# Design review: a minibinder against a DUF669 protein

The target was a DUF669 domain-containing protein from Thermoactinomycetaceae.

Target sequence: MSWAAILKQYQDEYKQAEVSSFDELPDGRYRVRVQAARLKESKNQGIPMLEWEFVVAEGKYEGRHEWKYNLIVPDRIRWLKQDLFNAGLDLEELEKLEQELPQLLDRVLEIEIKTNKSEKTGKAYRNVYIRKVIDYKSFRKPDDSFAERHPGQKQPYDIADDDLPF

Starting binder sequence: NDPFTYYNQQAIQAAKDRLIRNLQELLYVLFNGGSSAEALFQIARYTRLIAAEIARILRLKEEQEEHDEEQEEEQGQGQQEQ

Modelled complex:
Amino acid sequence: MSWAAILKQYQDEYKQAEVSSFDELPDGRYRVRVQAARLKESKNQGIPMLEWEFVVAEGKYEGRHEWKYNLIVPDRIRWLKQDLFNAGLDLEELEKLEQELPQLLDRVLEIEIKTNKSEKTGKAYRNVYIRKVIDYKSFRKPDDSFAERHPGQKQPYDIADDDLPF
Amino acid sequence: NDPFTYYNQQAIQAAKDRLIRNLQELLYVLFNGGSSAEALFQIARYTRLIAAEIARILRLKEEQEEHDEEQEEEQGQGQQEQ
Repeated sequence: MSWAAILKQYQDEYKQAEVSSFDELPDGRYRVRVQAARLKESKNQGIPMLEWEFVVAEGKYEGRHEWKYNLIVPDRIRWLKQDLFNAGLDLEELEKLEQELPQLLDRVLEIEIKTNKSEKTGKAYRNVYIRKVIDYKSFRKPDDSFAERHPGQKQPYDIADDDLPF
Repeated sequence: NDPFTYYNQQAIQAAKDRLIRNLQELLYVLFNGGSSAEALFQIARYTRLIAAEIARILRLKEEQEEHDEEQEEEQGQGQQEQ
């Protein structure tokens, strides 16, 4: 029997199968943990920006990453201020941003991903909006124990903080 | 008195706590889950979460070192130049 004969029996299933090249998060609202908030500069022009890195905290897409950027230029300062405010950082002095950014780490935020279309060009633009803080105090130890997660089961290994290589 | 260090160290510890939890879950699935599709899905999920926490801890430690060096340089520069 040839390989062609073997493979022919799966042609209908193969033809119906869909492929995915890249799966962005669909439009919608997500609860995310702030993985990082970084000041950086654009590579070509050295434009200062705030980079947000989010990790989905619950649901079907838990563990997926999403990024957002705020350019720190005069005509976009309002958006930076709004995003910081919505993330619970009501900063009085912008010059203190770098030292205060670590406050954002591990906060749980609600973000909204929306695809908008330009009326002028019809071109679609995907936007990530920070909507509000869900939980300010995400530095807490996880609330559930192994026994609560797996009633009646034994933990295979007891892992302690000093078992970690860092 | 240094807010950067305070929040940074808190974030490192929280990431360690989540890492331990995710490691416990990965080990549980490896020991009890066999090779079912659900077990493989959970293995992939916890591996992804573990990788994220490790990356976060290493990054926060690097940023702390950079912060400490900047503090020392500012003190030294103020003393060198007249």

All structures and outcomes here were computed, with no affinity measurements behind them.

## Step 1: A14->K/R21->D/Y28->F

Together, A14->K/R21->D/Y28->F in the binder's first helix were computed to be favorable and gave the new parent sequence. K14 packed against target L105 and D106, whereas alanine had touched F139. R21 had paired with target D144 but sat near the like-charged R149; D21 formed a salt bridge with R149 and a hydrogen bond to S145. F28 kept the tyrosine's contacts with target F146, H150 and Q153 and added P156.

Binder Y7 also left target Q103 and F139 and hydrogen-bonded to the A37 backbone. Relief of charge repulsion may have helped, but no substitution was tested alone.

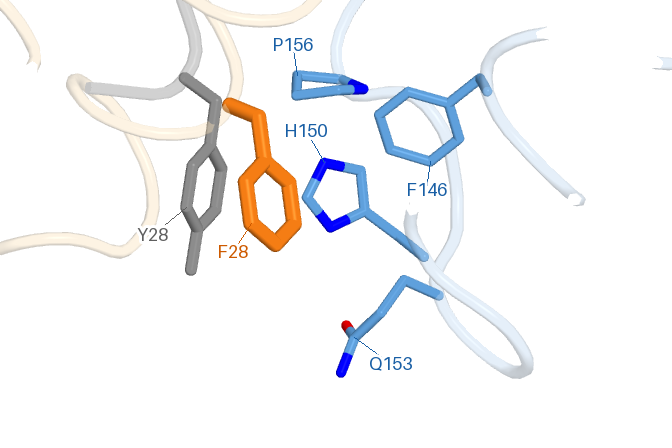
Y28->F, with the old side chain in gray, the new one in orange, and target F146, H150, Q153 and P156 in blue. The close-ups each come from a single predicted structure, whose polar contacts are dashed; some don't hold up in repeat predictions, and the text doesn't count them.

## Step 2: I20->H

I20->H brought a large predicted loss and was dropped. The first-helix isoleucine had rested against target I159 and L164, and the variant could not be placed reliably. A polar imidazole probably suited these aliphatic neighbors poorly.

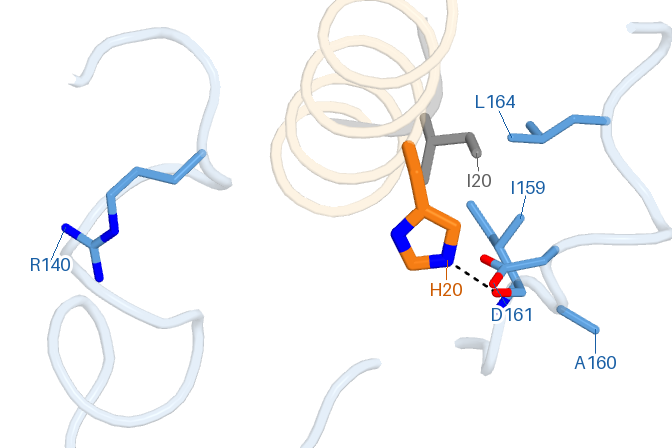
I20->H beside target I159, A160, D161 and L164.

## Step 3: Y7->S/R18->K/L23->E

The first-helix set Y7->S/R18->K/L23->E was predicted to be severely damaging and was discarded. Y7 had nestled among target A37, R38, L101, P102 and L105, R18 had bonded to target Q35 and D106, and L23 had touched target I159. No dependable binding mode remained. Losing the ring, losing the guanidinium or placing a charge against a hydrophobic residue could each have been responsible.

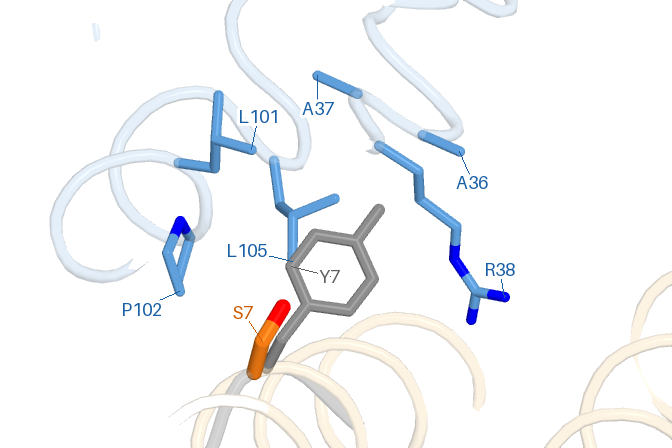
Y7->S overlaid on the parent's pose, with target A37, R38, L101, P102 and L105.

## Step 4: A11->M

A11->M was computed to be strongly unfavorable, so alanine stayed. This first-helix residue had only grazed target L105, and with methionine the binder's placement became uncertain. There may have been too little room for a long side chain.

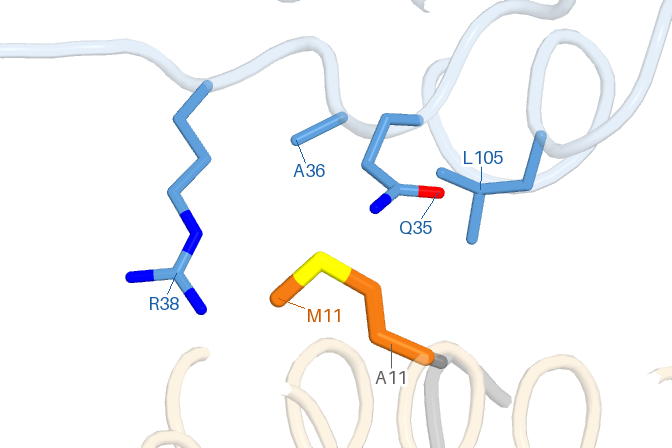
A11->M near target Q35, A36, R38 and L105.

## Step 5: A52->D

A52->D, in the second helix, gave a predicted gain and entered the parent sequence. Neither residue contacted the target consistently, and binder R56 lost a hydrogen bond to the target Q35 backbone. The contacts did not explain the gain.

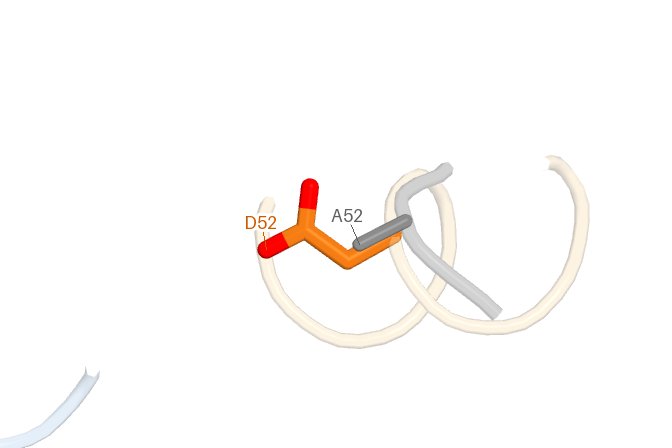
A52->D, with no target residue close enough to draw.

## Step 6: L49->F

L49->F was predicted to be advantageous and was carried forward. Leucine had made no lasting contact from the second helix, while phenylalanine lay against E62 in a target loop. The larger ring plausibly reached a surface that leucine could not.

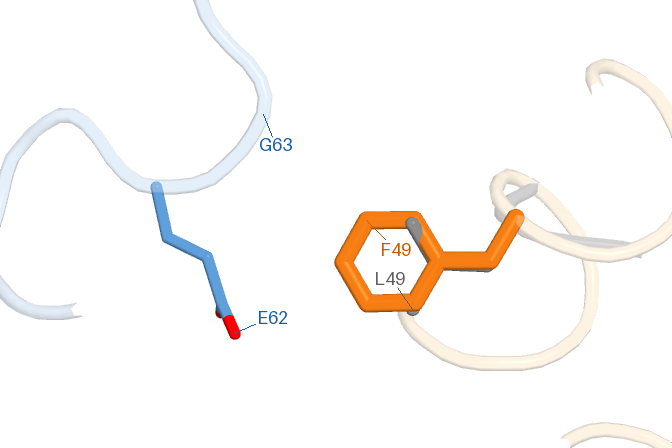
L49->F beside target E62 and G63.

## Step 7: Q10->I/R56->F

The pair Q10->I/R56->F was computed to be favorable, and both joined the parent sequence. In the first helix, I10 touched target P102 as glutamine had. In the second, F56 still packed against target Q35 but gave up arginine's hydrogen bond to that backbone and its salt bridge with target E53.

Binder R59 now paired with target E53, and binder F4 met target R38. Packing was lost between binder R18 and target D106, and between binder I54 and target F166. Greater nonpolar burial may have helped, though neither substitution could be credited separately.

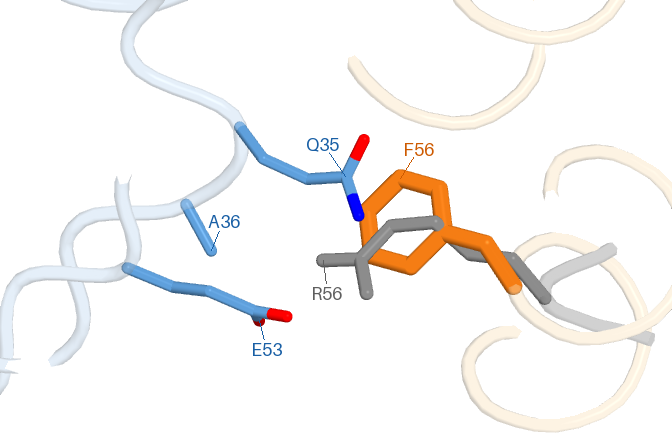
R56->F with target Q35, A36 and E53.

## Step 8: F31->E/Q42->Y/R45->K

F31->E/Q42->Y/R45->K was predicted to be tolerated without benefit, leaving the parent sequence unchanged. In the first helix, E31 kept the ring's contact with target P156 but lost Y157. In the second, position 42 stayed off the interface, and K45 preserved the salt bridge to target E62, suggesting that either positive side chain could serve.

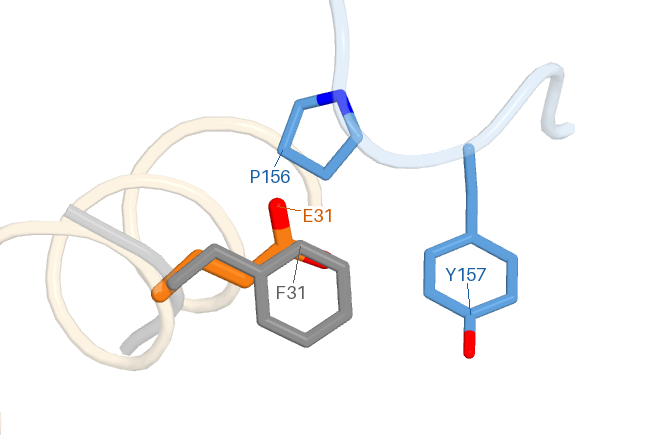
F31->E beside target P156 and Y157.

## Step 9: N22->L/F31->E/E62->K

The binder substitutions N22->L/F31->E/E62->K were computed to be neutral and were not kept. Positions 22 and 62 had no stable target partner before or after. E31 only brushed target P156 and Y157, so the phenylalanine's closer packing appeared dispensable.

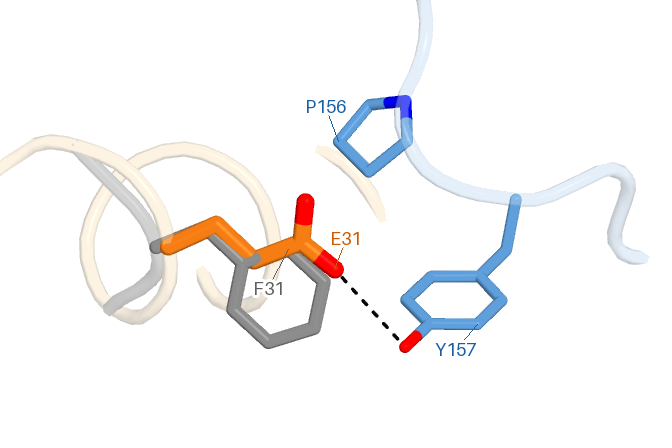
F31->E with target P156 and Y157.

## Step 10: N22->L/S35->D

N22->L/S35->D produced neither a predicted gain nor a loss, and the parent sequence stood. Neither site, one in the first helix and one in the following loop, engaged the target steadily in either form, which probably explained the indifference.

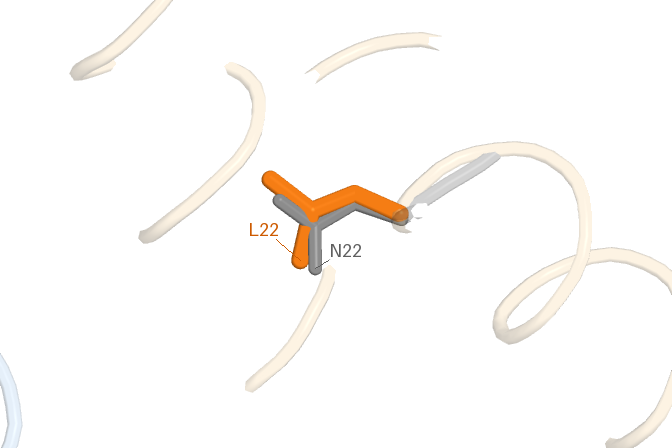
N22->L, with no target residue within drawing range.

## Step 11: L19->Q

L19->Q was predicted to be tolerated but was not adopted. Leucine had touched target L164 and F166 from the first helix; glutamine retained only L164. Binder I54 and L58 picked up contact with F166, possibly compensating.

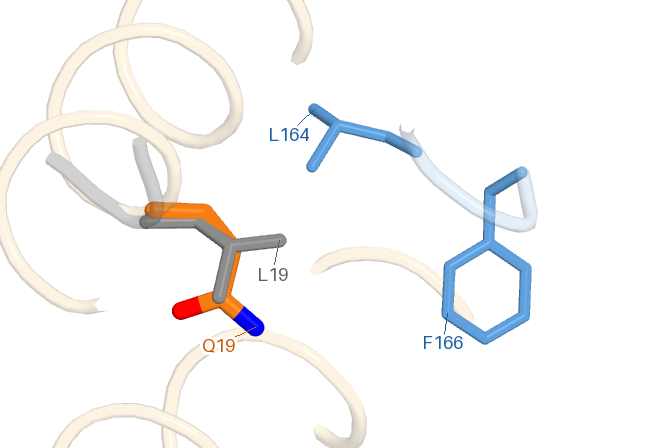
L19->Q near target L164 and F166.

## Step 12: N22->L

On its own, N22->L left predicted binding essentially unchanged and was set aside. Neither side chain settled against the target, in agreement with the earlier combinations.

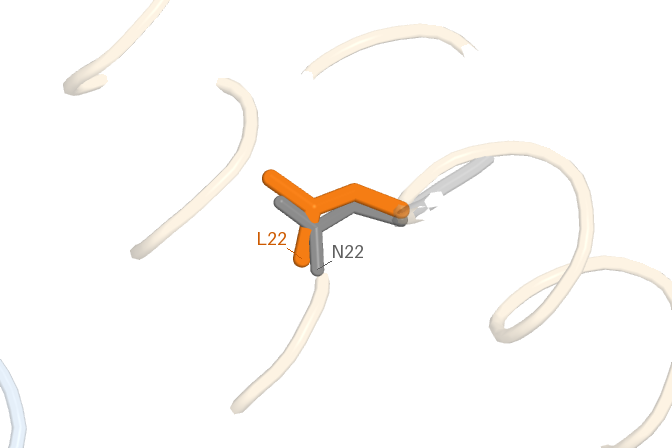
N22->L, with no target residue near enough to show.

## Step 13: F31->E

F31->E alone was computed to be neutral, and phenylalanine stayed. Glutamate held on to target P156 and lost Y157, suggesting that the contact between the two aromatic residues contributed little.

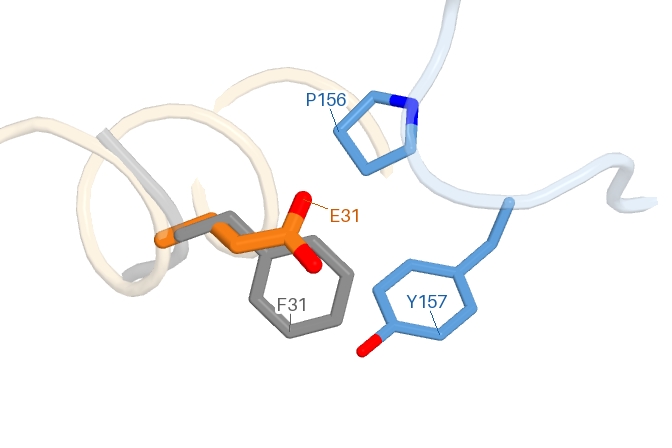
F31->E next to target P156 and Y157.

## Step 14: Q13->M/F28->I

Q13->M/F28->I, both in the first helix, made little predicted difference and went no further. M13 lost the hydrogen bond to target D161. I28 kept target F146 and Q153 while exchanging H150 for P156. Neither that hydrogen bond nor a ring at position 28 seemed essential.

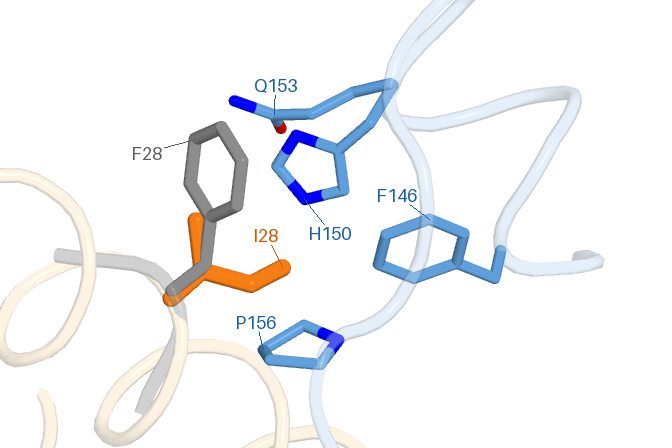
F28->I among target F146, H150, Q153 and P156.

## Step 15: Q24->E

Q24->E was predicted to be merely tolerated and was not retained. This first-helix position kept its hydrogen bond to target Q155, traded packing against I159 for F146, and gained a salt bridge with R149. The cost of desolvating a carboxylate may have offset the new pairing.

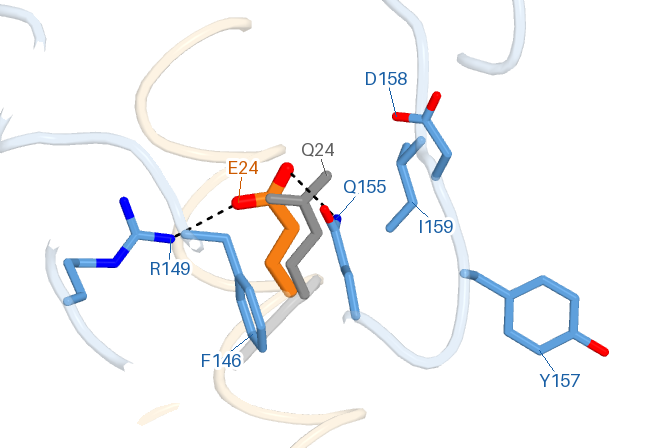
Q24->E with target F146, R149, Q155 and I159.

## Step 16: F28->W

With F28->W, predicted binding stayed level, and the parent sequence was kept. Tryptophan preserved the contacts with target F146, H150 and Q153 and also reached P156. The site apparently accepted extra bulk without rewarding it.

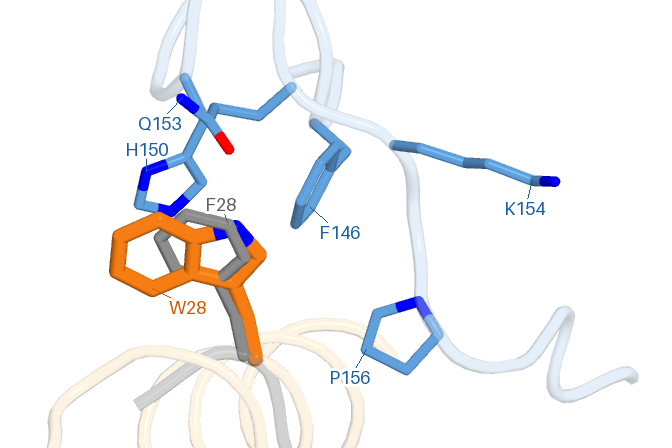
F28->W among target F146, H150, Q153 and P156.

## Step 17: R18->Y

R18->Y caused a large predicted loss and was rejected. Despite lying against the like-charged target R33, arginine had hydrogen-bonded to target Q35 and formed a salt bridge with D106. The variant yielded no trustworthy complex, plausibly because a rigid, neutral ring could not reproduce that polar network.

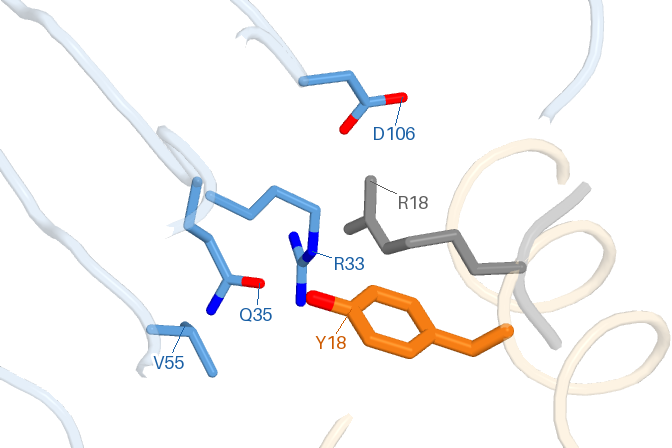
R18->Y overlaid on the parent's pose, with target R33, Q35, V55 and D106.

## Step 18: D21->Y/Q24->Y

D21->Y/Q24->Y was computed to be neutral and was not carried forward. In the parent, D21 by now only skimmed target P142 and R149; Y21 packed against both. Y24 kept the hydrogen bond to target Q155, added one to the I159 backbone, and extended its packing to P142 and D143. The added contacts brought no predicted gain, and an acid at position 21 appeared unnecessary.

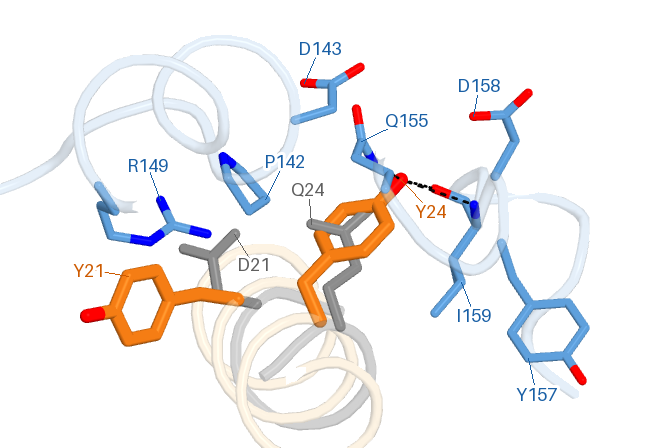
D21->Y/Q24->Y with target P142, D143, R149, Q155 and I159.

## The best design

The design from step 7 was the best overall, a large predicted gain over the start. It carried Q10->I/A14->K/R21->D/Y28->F/L49->F/A52->D/R56->F.

Final binder sequence: NDPFTYYNQIAIQKAKDRLIDNLQELLFVLFNGGSSAEALFQIARYTRFIADEIAFILRLKEEQEEHDEEQEEEQGQGQQEQ

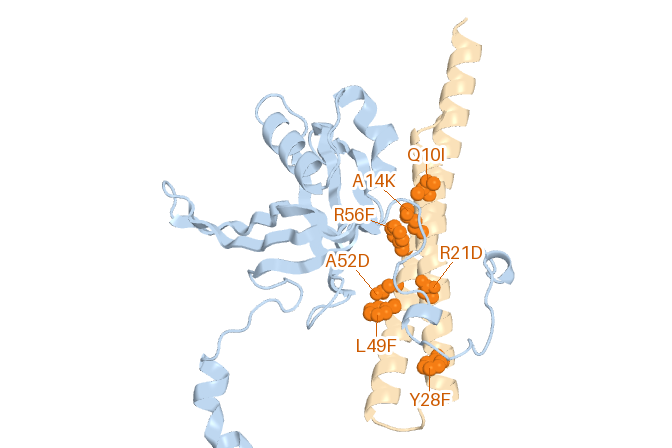
The final complex, with the target in pale blue, the binder in pale orange, and side chains that differ from the start as orange spheres.

## What the predictions favored

The clearest preferences lay in the binder's first helix: a small residue at 11 near target L105, arginine at 18 against target Q35 and D106, and an aliphatic residue at 20 against target I159 and L164. Each rested on one isolated replacement. Binder Y7, in the patch around target P102, and L23, against target I159, also looked worth preserving, though they were changed only alongside R18.

In the second helix, the predictions favored phenylalanine at 49 against target E62 and, for unclear reasons, aspartate at 52. Binder K14, D21 and F28 were favored only as a group, as were I10 and F56.

Binder positions 19, 22, 24, 28 and 31 accepted other side chains with no further predicted gain. The changes to avoid, by these predictions, were added bulk at 11, a neutral aromatic at 18 and a polar ring at 20.